The surface that the binder covers is largely helical, with neighbouring strands and loops completing a patch of mixed hydrophobic and charged side chains. It belongs to a DUF3291 domain-containing protein from Candidatus Marsarchaeota group 2, and the binder is a nanobody.

Target: MVEKVVEVNGAARDEYFCVATFLPLRRWFDVIPFLLLTRRIERQLKRADGLLRYGLRTDFAKKSFWTISVWLNEGYMRGFVMGEPHSEAVRRFRSWSAPGAAFVEYRSKTGKMDWREAEALLKTPTFRYPRS

Starting nanobody: QVQLQESGGGLVQPGGSLRLSCAASGFTFNDYYLSWVRQAPGEGREWVSYIDIKDGKIYYARSVKGRFTIARDNVKNTLYLLMDSLKSDDTAVYYCARFKIPGYGAGLEQHWGQGTQVTVSS

Folding the sequences together gives this model.
């Protein structure tokens, strides 16, 4: 299990808008293009307005990936997801996903990276990605 | 057949106003999240405003908040963007978009109009 957290902006708030994702892949062949696309999305994230921090968690043995992103508010996250390459990444991910791929949107008073909280919240996700 | 058609763009001086319209057909208008997105020359697409279907809550990008107003007419199946106090930085092609899956799934069922050009110059 490999974890990475990137602080982008230290602004303090009373409440944060967060998104956690679980991204299992079906095939080993899909890992390389997934990681290349993830690198492009990281560049998009680092220039996104209103992003405070993001985290990546990887279990290569299970071809499984988790993300958490922490935003000043929902509006900034909406702007990010409508931009490229994230929008394209979502379309391509459909062909790579294993069952159980999902994301959850939630509010946090602390805005801290808590992978156990994210896993628990992902059990009742906002959206489950369709199977390929 | 899903159709989104933007209109109302044009040339306007700084400080001016425009009203954009997006006529929608081929889908149940109230079942989808609706947004305005813009693309300036040489730039990627930038989100402008969005209406949440669950509670009708309206969100604006920081760059347009207080100057732009999004509105929806469910009788005419039309989405509007009222733009006031226009600046040269608002020059872009404006697109109407619909989507059913909010957030990180938005790209899966997204439809776009062809866009309408807004040019703000003195």
């Amino acid at each position: 299990m490999v974890e990475k957290v990137v602080e982008v902006n230290g602004a303090a708030r009373d409440e944060y808008f967060c998104v956690a994702t679980f991204l299992p892949l079906r095939r080993w062949f899909d890992v390389i293009p997934f990681l290349l696309l993830t690198r492009r999305i990281e560049r998009q994230l680092k220039r996104a307005d209103g992003l405070l921090r993001y985290g990546l968690r990887t279990d290569f043995a299970k071809k499984s990936f988790w993300t958490i992103s922490v935003w000043l508010n929902e509006g900034y996250m909406r702007g990010f997801v409508m931009g490229e390459p994230h929008s394209e990444a979502v379309r391509r991910f459909r062909s790579w996903s294993a069952p159980g791929a999902a994301f959850v949107e939630y509010r946090s008073k602390t805005g801290k990276m808590d992978w156990r909280e994210a896993e628990a919240l992902l059990k009742t996700p906002t959206f489950r990605y369709p199977r390929s | 057949q899903v159709q989104l058609q933007e209109s109302g763009g044009g040339l306007v001086q700084p400080g001016g106003s425009l009203r954009l319209s997006c006529a929608a057909s081929g889908f149940t208008f109230n079942d989808y999240y609706l947004s305005w997105v813009r693309q300036a020359p040489g730039e990627g697409r930038e989100w402008v405003s969005y209406i949440d279907i669950k509670d009708g809550k309206i969100y604006y990008a920081r760059s347009v908040k207080g100057r732009f107003t999004i509105a929806r007419d469910n009788v005419k199946n039309t989405l509007y963007l009222l733009m006031d106090s226009l600046k040269s930085d608002d020059t872009a092609v404006y697109y109407c978009a619909r989507f059913k899956i909010p957030g990180y799934g938005a790209g899966l069922e997204q439809h776009w109009g062809q866009g309408t050009q807004v040019t703000v110059s003195s």

Residues are numbered sequentially along each chain, not by an antibody scheme. Structures and outcomes alike are computed, so each verdict reflects a modelled interface and no experiment. Each mutant is made from, and compared with, the best design so far, called the baseline.

What does L108→K, in the binder's CDR3, do to the starting design?

Result: The mutant ranks lower. A hydrophobic side chain becomes a positive one, but neither design can be placed reliably on the target, so no contact explains the loss.

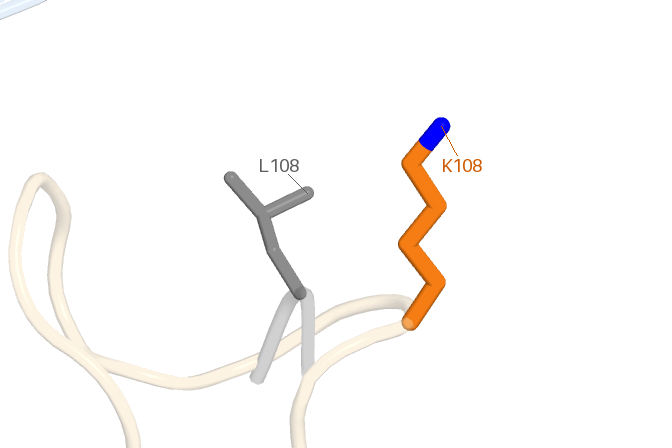
L108→K, with the old binder laid onto the new pose, the old side chain gray and the new one orange; target residues, blue in close-ups, are too distant to appear. Only one of the repeated predictions is pictured each time, with dashes for its possible hydrogen bonds; the discussion ignores those that don't recur across predictions.

How does the binder fare with S35→Q, in CDR1?

Result: The change is predicted to be tolerated, with about the same rank. The longer polar side chain leaves the binding mode unresolved, and the baseline stays.

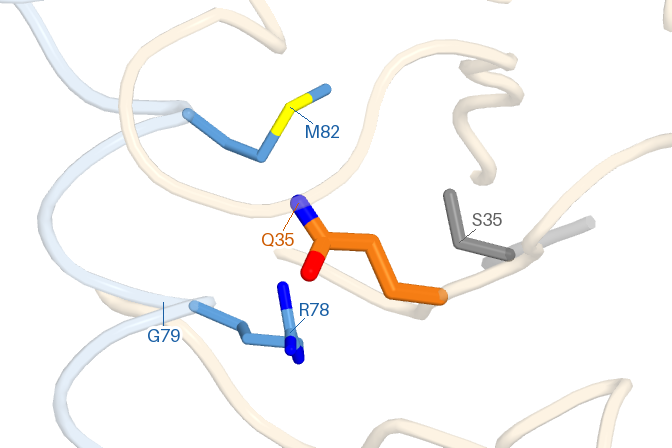
S35→Q with target R78, G79 and M82.

What follows from Y50→D, in CDR2?

Result: Predicted affinity falls, so the binder keeps Y50. An aromatic ring gives way to a short acid, but without a trustworthy pose the cause is unknown.

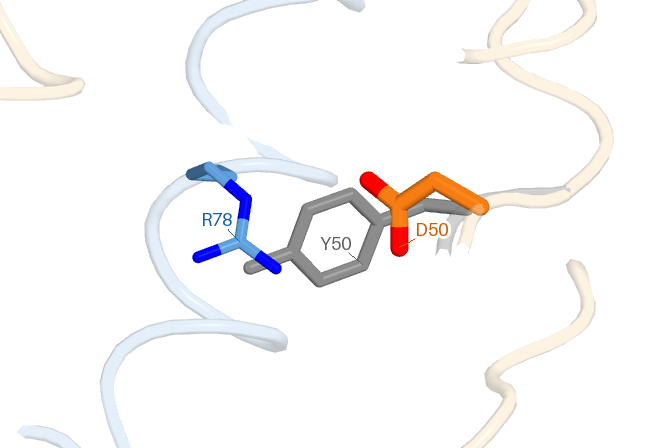
Y50→D with target R78, the old binder laid onto the new pose.

What is the effect of F99→M/P102→R, both in CDR3?

Result: The rank is about unchanged, and neither change is kept. Trading two rings for flexible side chains, one of them charged, still yields no dependable pose.

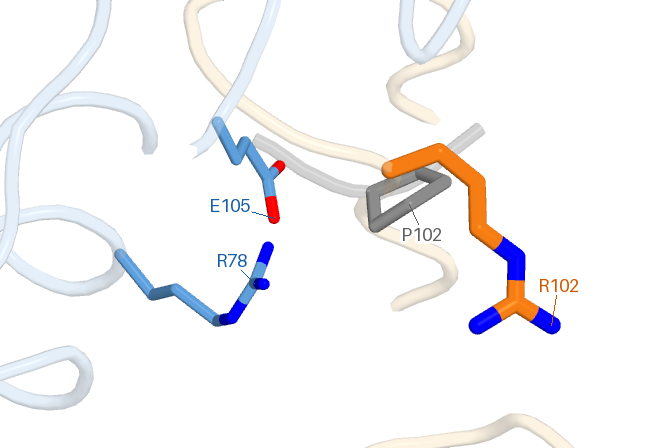
P102→R with target R78 and E105.

How does Y104→G/L108→D, also in CDR3, compare?

Result: The pair is predicted to be tolerated, roughly level with the baseline, which stays. The loop sheds bulk and gains an acid, but with both poses uncertain this says little about either position.

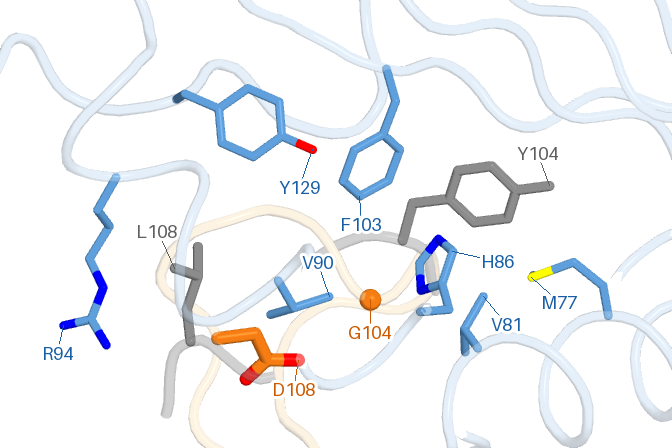
Y104→G/L108→D with target residues including V81, H86, V90 and F103.

What happens with D52→N/G105→M, in CDR2 and CDR3?

Result: Predicted affinity rises, and the mutant becomes the baseline. A credible pose now emerges. Binder N52 hydrogen-bonds to target E74, while binder M105 rests against target V90, F103 and Y129. A neutral amide may suit a nearby glutamate better than an acid does, and methionine offers hydrophobic surface that glycine lacks. Neither change can be credited alone.

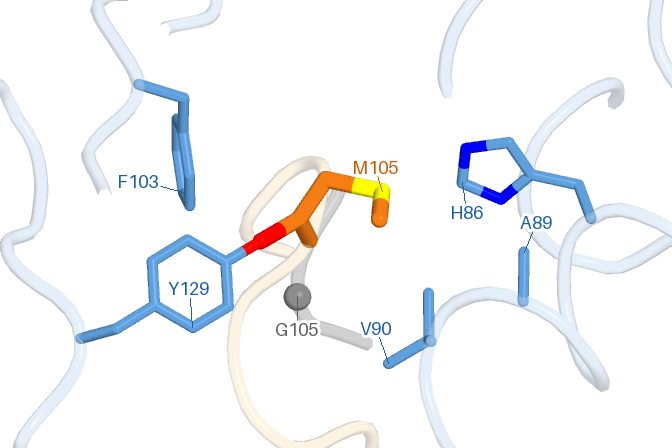
G105→M with target H86, A89, V90, F103 and Y129.

Where does P102→Y, in CDR3, leave the design?

Result: It ranks far higher, and the change is carried forward. The proline has no lasting contact, and the tyrosine only grazes target F103. Elsewhere, binder Y33 gains contact with target M82, and binder R45 with target E84. Binder Y50 gives up target E74 and R78 for a hydrogen bond to the backbone of target G75, which binder W47 stops touching. The gain may be indirect, with the loss of a rigid proline letting the interface settle differently.

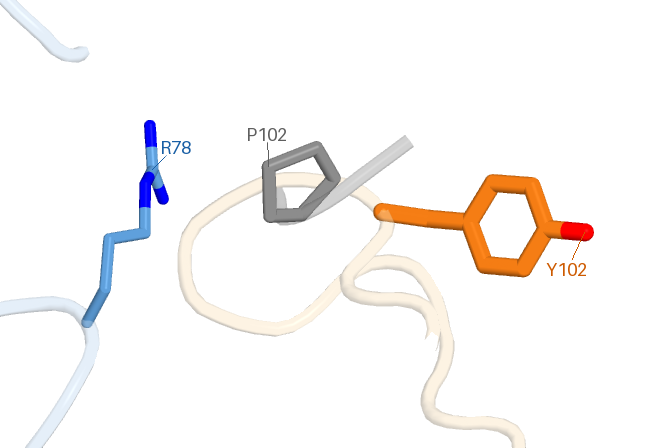
P102→Y with target R78.

What does Y59→V do in CDR2?

Result: It is expected to hurt and is dropped. Both side chains lie against target G75, and the mutant even adds contacts from binder Y50 to target R78 and from binder M105 to target H86. A flat ring may cover a glycine better than valine can, but the contacts do not explain the loss.

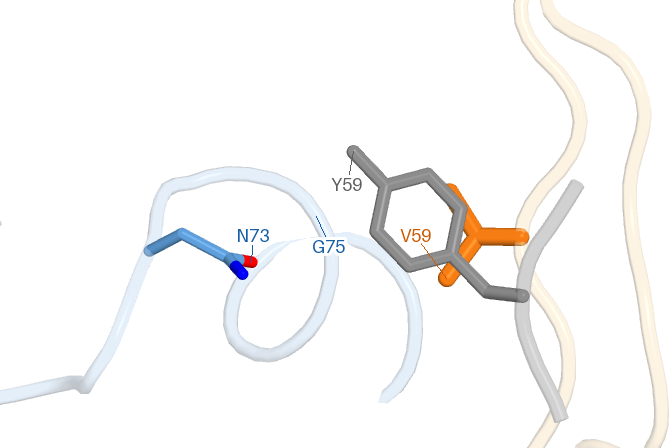
Y59→V with target N73 and G75.

What about Y59→R/F99→M, in CDR2 and CDR3?

Result: Predicted affinity decreases sharply, and the baseline stands. Binder R59 stays against target G75 and adds a hydrogen bond to target N73. Binder M99 meets target M82, as the phenylalanine does. The aromatic rings may fit these spots more closely, though the contacts show no clear cause and the blame cannot be divided.

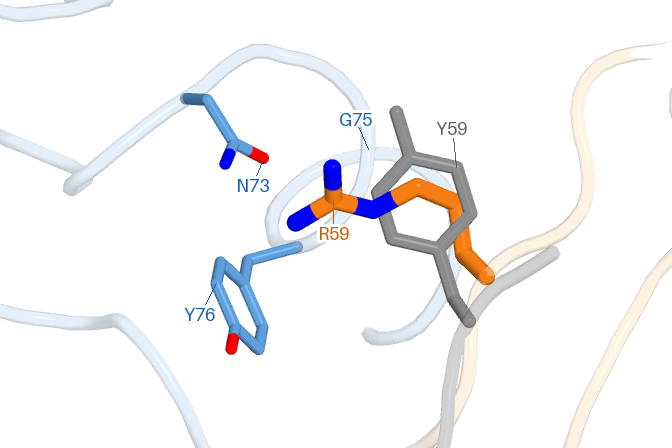
Y59→R with target N73, G75 and Y76.

How does the design respond to I101→W/G103→K, in CDR3?

Result: It ranks lower, so both changes are discarded. Binder I101 spans target R78, V81 and M82, whereas tryptophan retains only R78. Binder G103 skims target R78, F103 and E105, while the lysine leans on target F127. The backbone of binder Y104 loses its hydrogen bond to target E105. New contacts from binder Y50 to target R78 and binder Q110 to target S87 apparently do not compensate. Tryptophan may fit poorly, but its effect is not isolated.

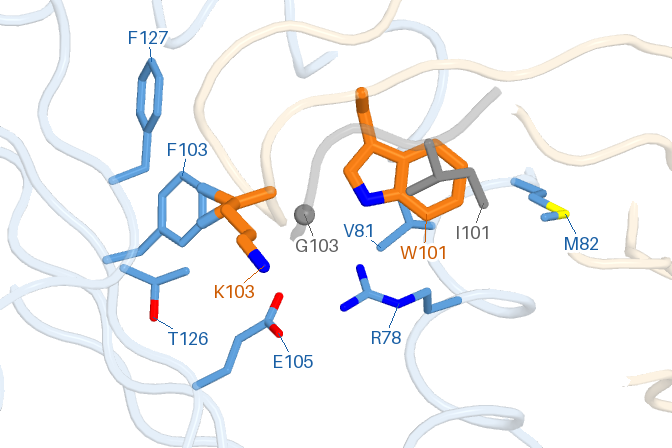
I101→W/G103→K with target residues including R78, V81, M82, E105 and F127.

What comes of F99→V/A106→G, in CDR3?

Result: The pair is predicted to be severely damaging and is not kept. Binder V99 still reaches target M82. Binder A106 sits against target F103 and F127, but glycine merely brushes target H86, V90 and F103. The pose shifts: binder R45 loses its packing against target E84, binder Y33 moves from target M82 to R78, and binder Y50 switches its hydrogen bond from target G75 to E74. Either smaller residue could be unseating the loop.

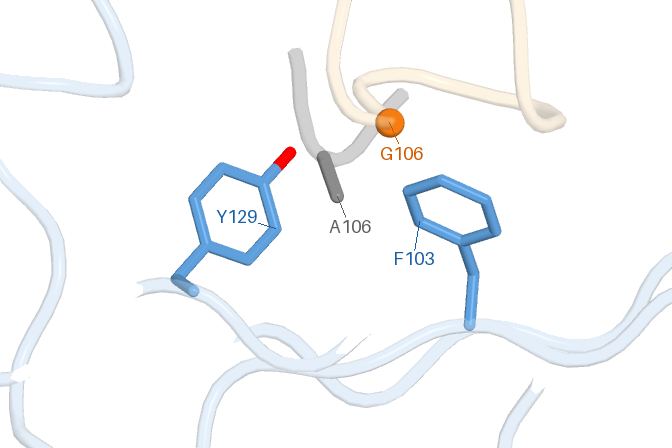
A106→G with target F103 and Y129, the old binder laid onto the new pose.

What is the effect of I101→V, in CDR3?

Result: Predicted affinity falls steeply, and isoleucine stays. Though just one carbon smaller, valine holds none of the contacts with target R78, V81 and M82, and binder L108 also loses target S87. Together with the tryptophan mutant, this suggests that the site needs both the reach and the shape of isoleucine.

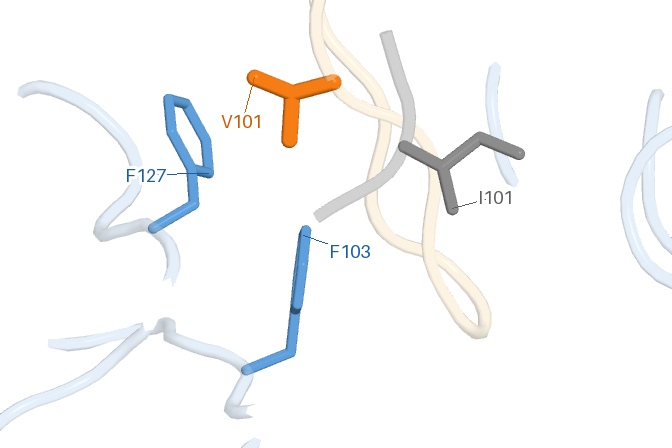
I101→V with target F103 and F127, the old binder laid onto the new pose.

How does A106→G/Q110→D, in CDR3, fare?

Result: The mutant ranks far lower and is set aside. Without its methyl group, binder position 106 loses target F103 and F127 and only just reaches V90. Binder Q110 lightly touches target R91, while aspartate finds no stable partner. Both mutants containing A106→G drop heavily, which points to the alanine without proving it responsible.

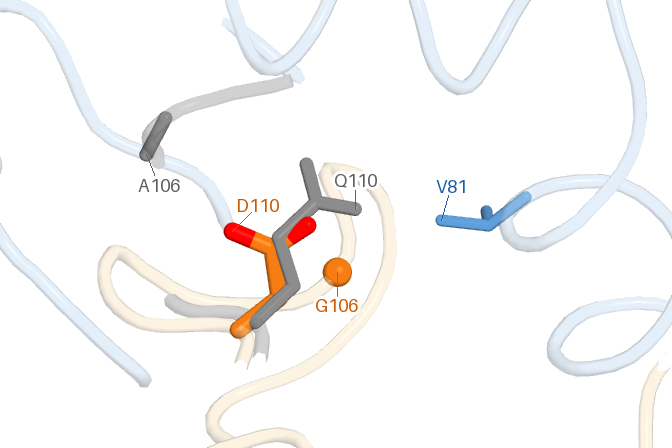
A106→G/Q110→D with target V81, the old binder laid onto the new pose.

What does L108→Y do in CDR3?

Result: It is expected to hurt badly, so leucine remains. Binder L108 nestles against target S87 and V90. Tyrosine contacts target V81 and S87 instead, and binder M105 picks up V90. Since lysine here also ranks lower, a compact hydrophobic side chain probably fits best. Aspartate is tolerated only as part of a pair, in a design lacking a reliable pose.

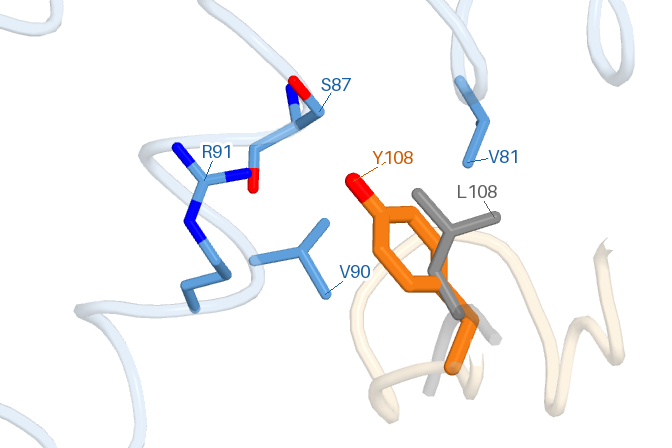
L108→Y with target V81, S87, V90 and R91.

What follows from I53→P/Q110→I, in CDR2 and CDR3?

Result: The pair is predicted to be advantageous and joins the baseline. Binder position 53 has no persistent target contact before or after, and position 110 loses its faint touch on target R91. The contacts do not account for the gain; an effect on loop shape is one possibility.

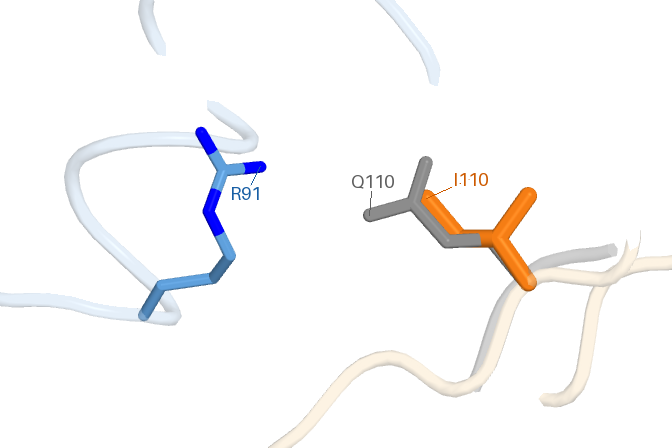
Q110→I with target R91.

How does M105→S, in CDR3, compare with the baseline?

Result: Predicted affinity increases, and serine is carried forward. In the baseline, binder M105 presses against target L23, F93, F103 and Y129, with a backbone hydrogen bond to Y129. Serine touches this region only lightly, and binder Y104 loses its packing with target T21 and F103 and a hydrogen bond to H86. However, binder S35 and W47 now reach target M82, and binder Y50 reaches target R78. A small side chain may let the rest of the nanobody sit closer to the helix. The earlier gain with methionine comes paired with D52→N, so it does not establish a need for bulk.

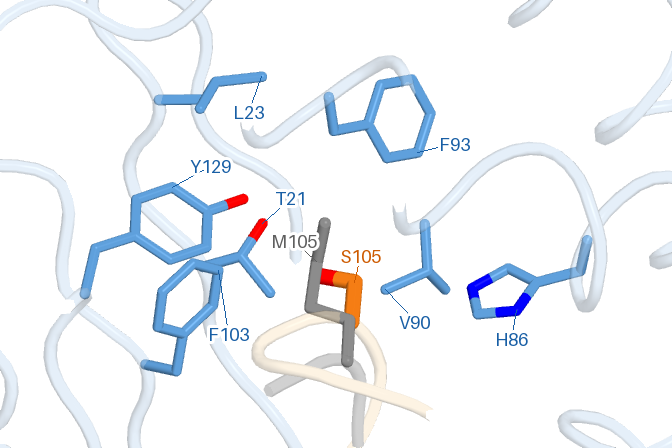
M105→S with target residues including L23, H86, F93, F103 and Y129.

What happens with Y102→F, in CDR3?

Result: The mutant ranks lower, and tyrosine is retained. Binder Y102 now lies against target F127, which phenylalanine scarcely reaches. Binder Y33 loses target R78, and binder S35 and W47 lose target M82, although binder I110 gains target S87. The hydroxyl may help position the ring, but no hydrogen bond from it to the target is seen.

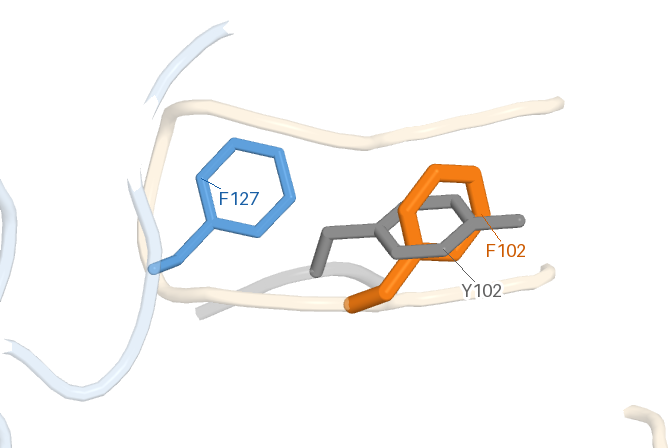
Y102→F with target F127.

The best design overall carries D52→N/I53→P/P102→Y/G105→S/Q110→I. It ranks far higher than the start, and its interface is predicted with confidence.

Final nanobody: QVQLQESGGGLVQPGGSLRLSCAASGFTFNDYYLSWVRQAPGEGREWVSYINPKDGKIYYARSVKGRFTIARDNVKNTLYLLMDSLKSDDTAVYYCARFKIYGYSAGLEIHWGQGTQVTVSS

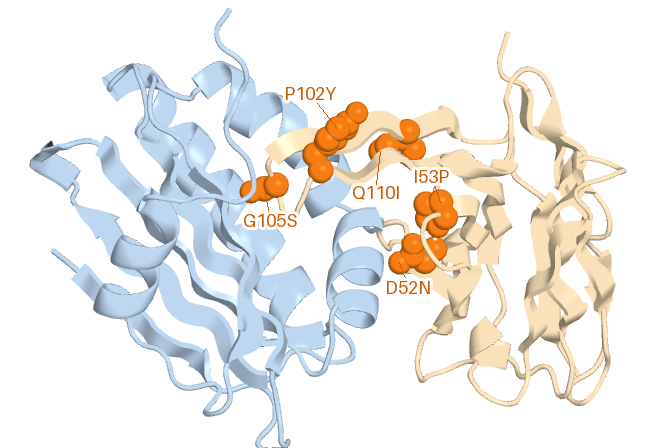
The whole final complex, with the target pale blue, the binder pale orange and the side chains that differ from the start as orange spheres.

The predictions favor a binder that surrounds target M82 and covers its helix with mostly aromatic and aliphatic side chains. Binder Y33, S35, W47, Y50, F99 and I101 all meet that methionine. Binder Y59 covers target G75, whose backbone accepts a hydrogen bond from binder Y50. The framework supplies polar anchors: binder R45 forms a salt bridge and backbone hydrogen bonding with target E84, and the backbone of binder R62 bonds to target D49.

In CDR3, the predictions favor isoleucine at 101 against target R78 and M82, tyrosine at 102 against target F127, and leucine at 108 against target V81, S87 and V90. They prefer serine to methionine at binder position 105, and probably alanine at 106, beside target F103 and F127. Binder Y104 adds a ring against target V19, M77, F80 and H86.

In the binder, they disfavor valine at 59 or 101, proline or phenylalanine at 102, and tyrosine at 108. The evidence is less direct against aspartate at 50 and lysine at 108, which are tried without a reliable pose, and against R59, M99, V99, W101, K103, G106 and D110, which appear only in paired changes.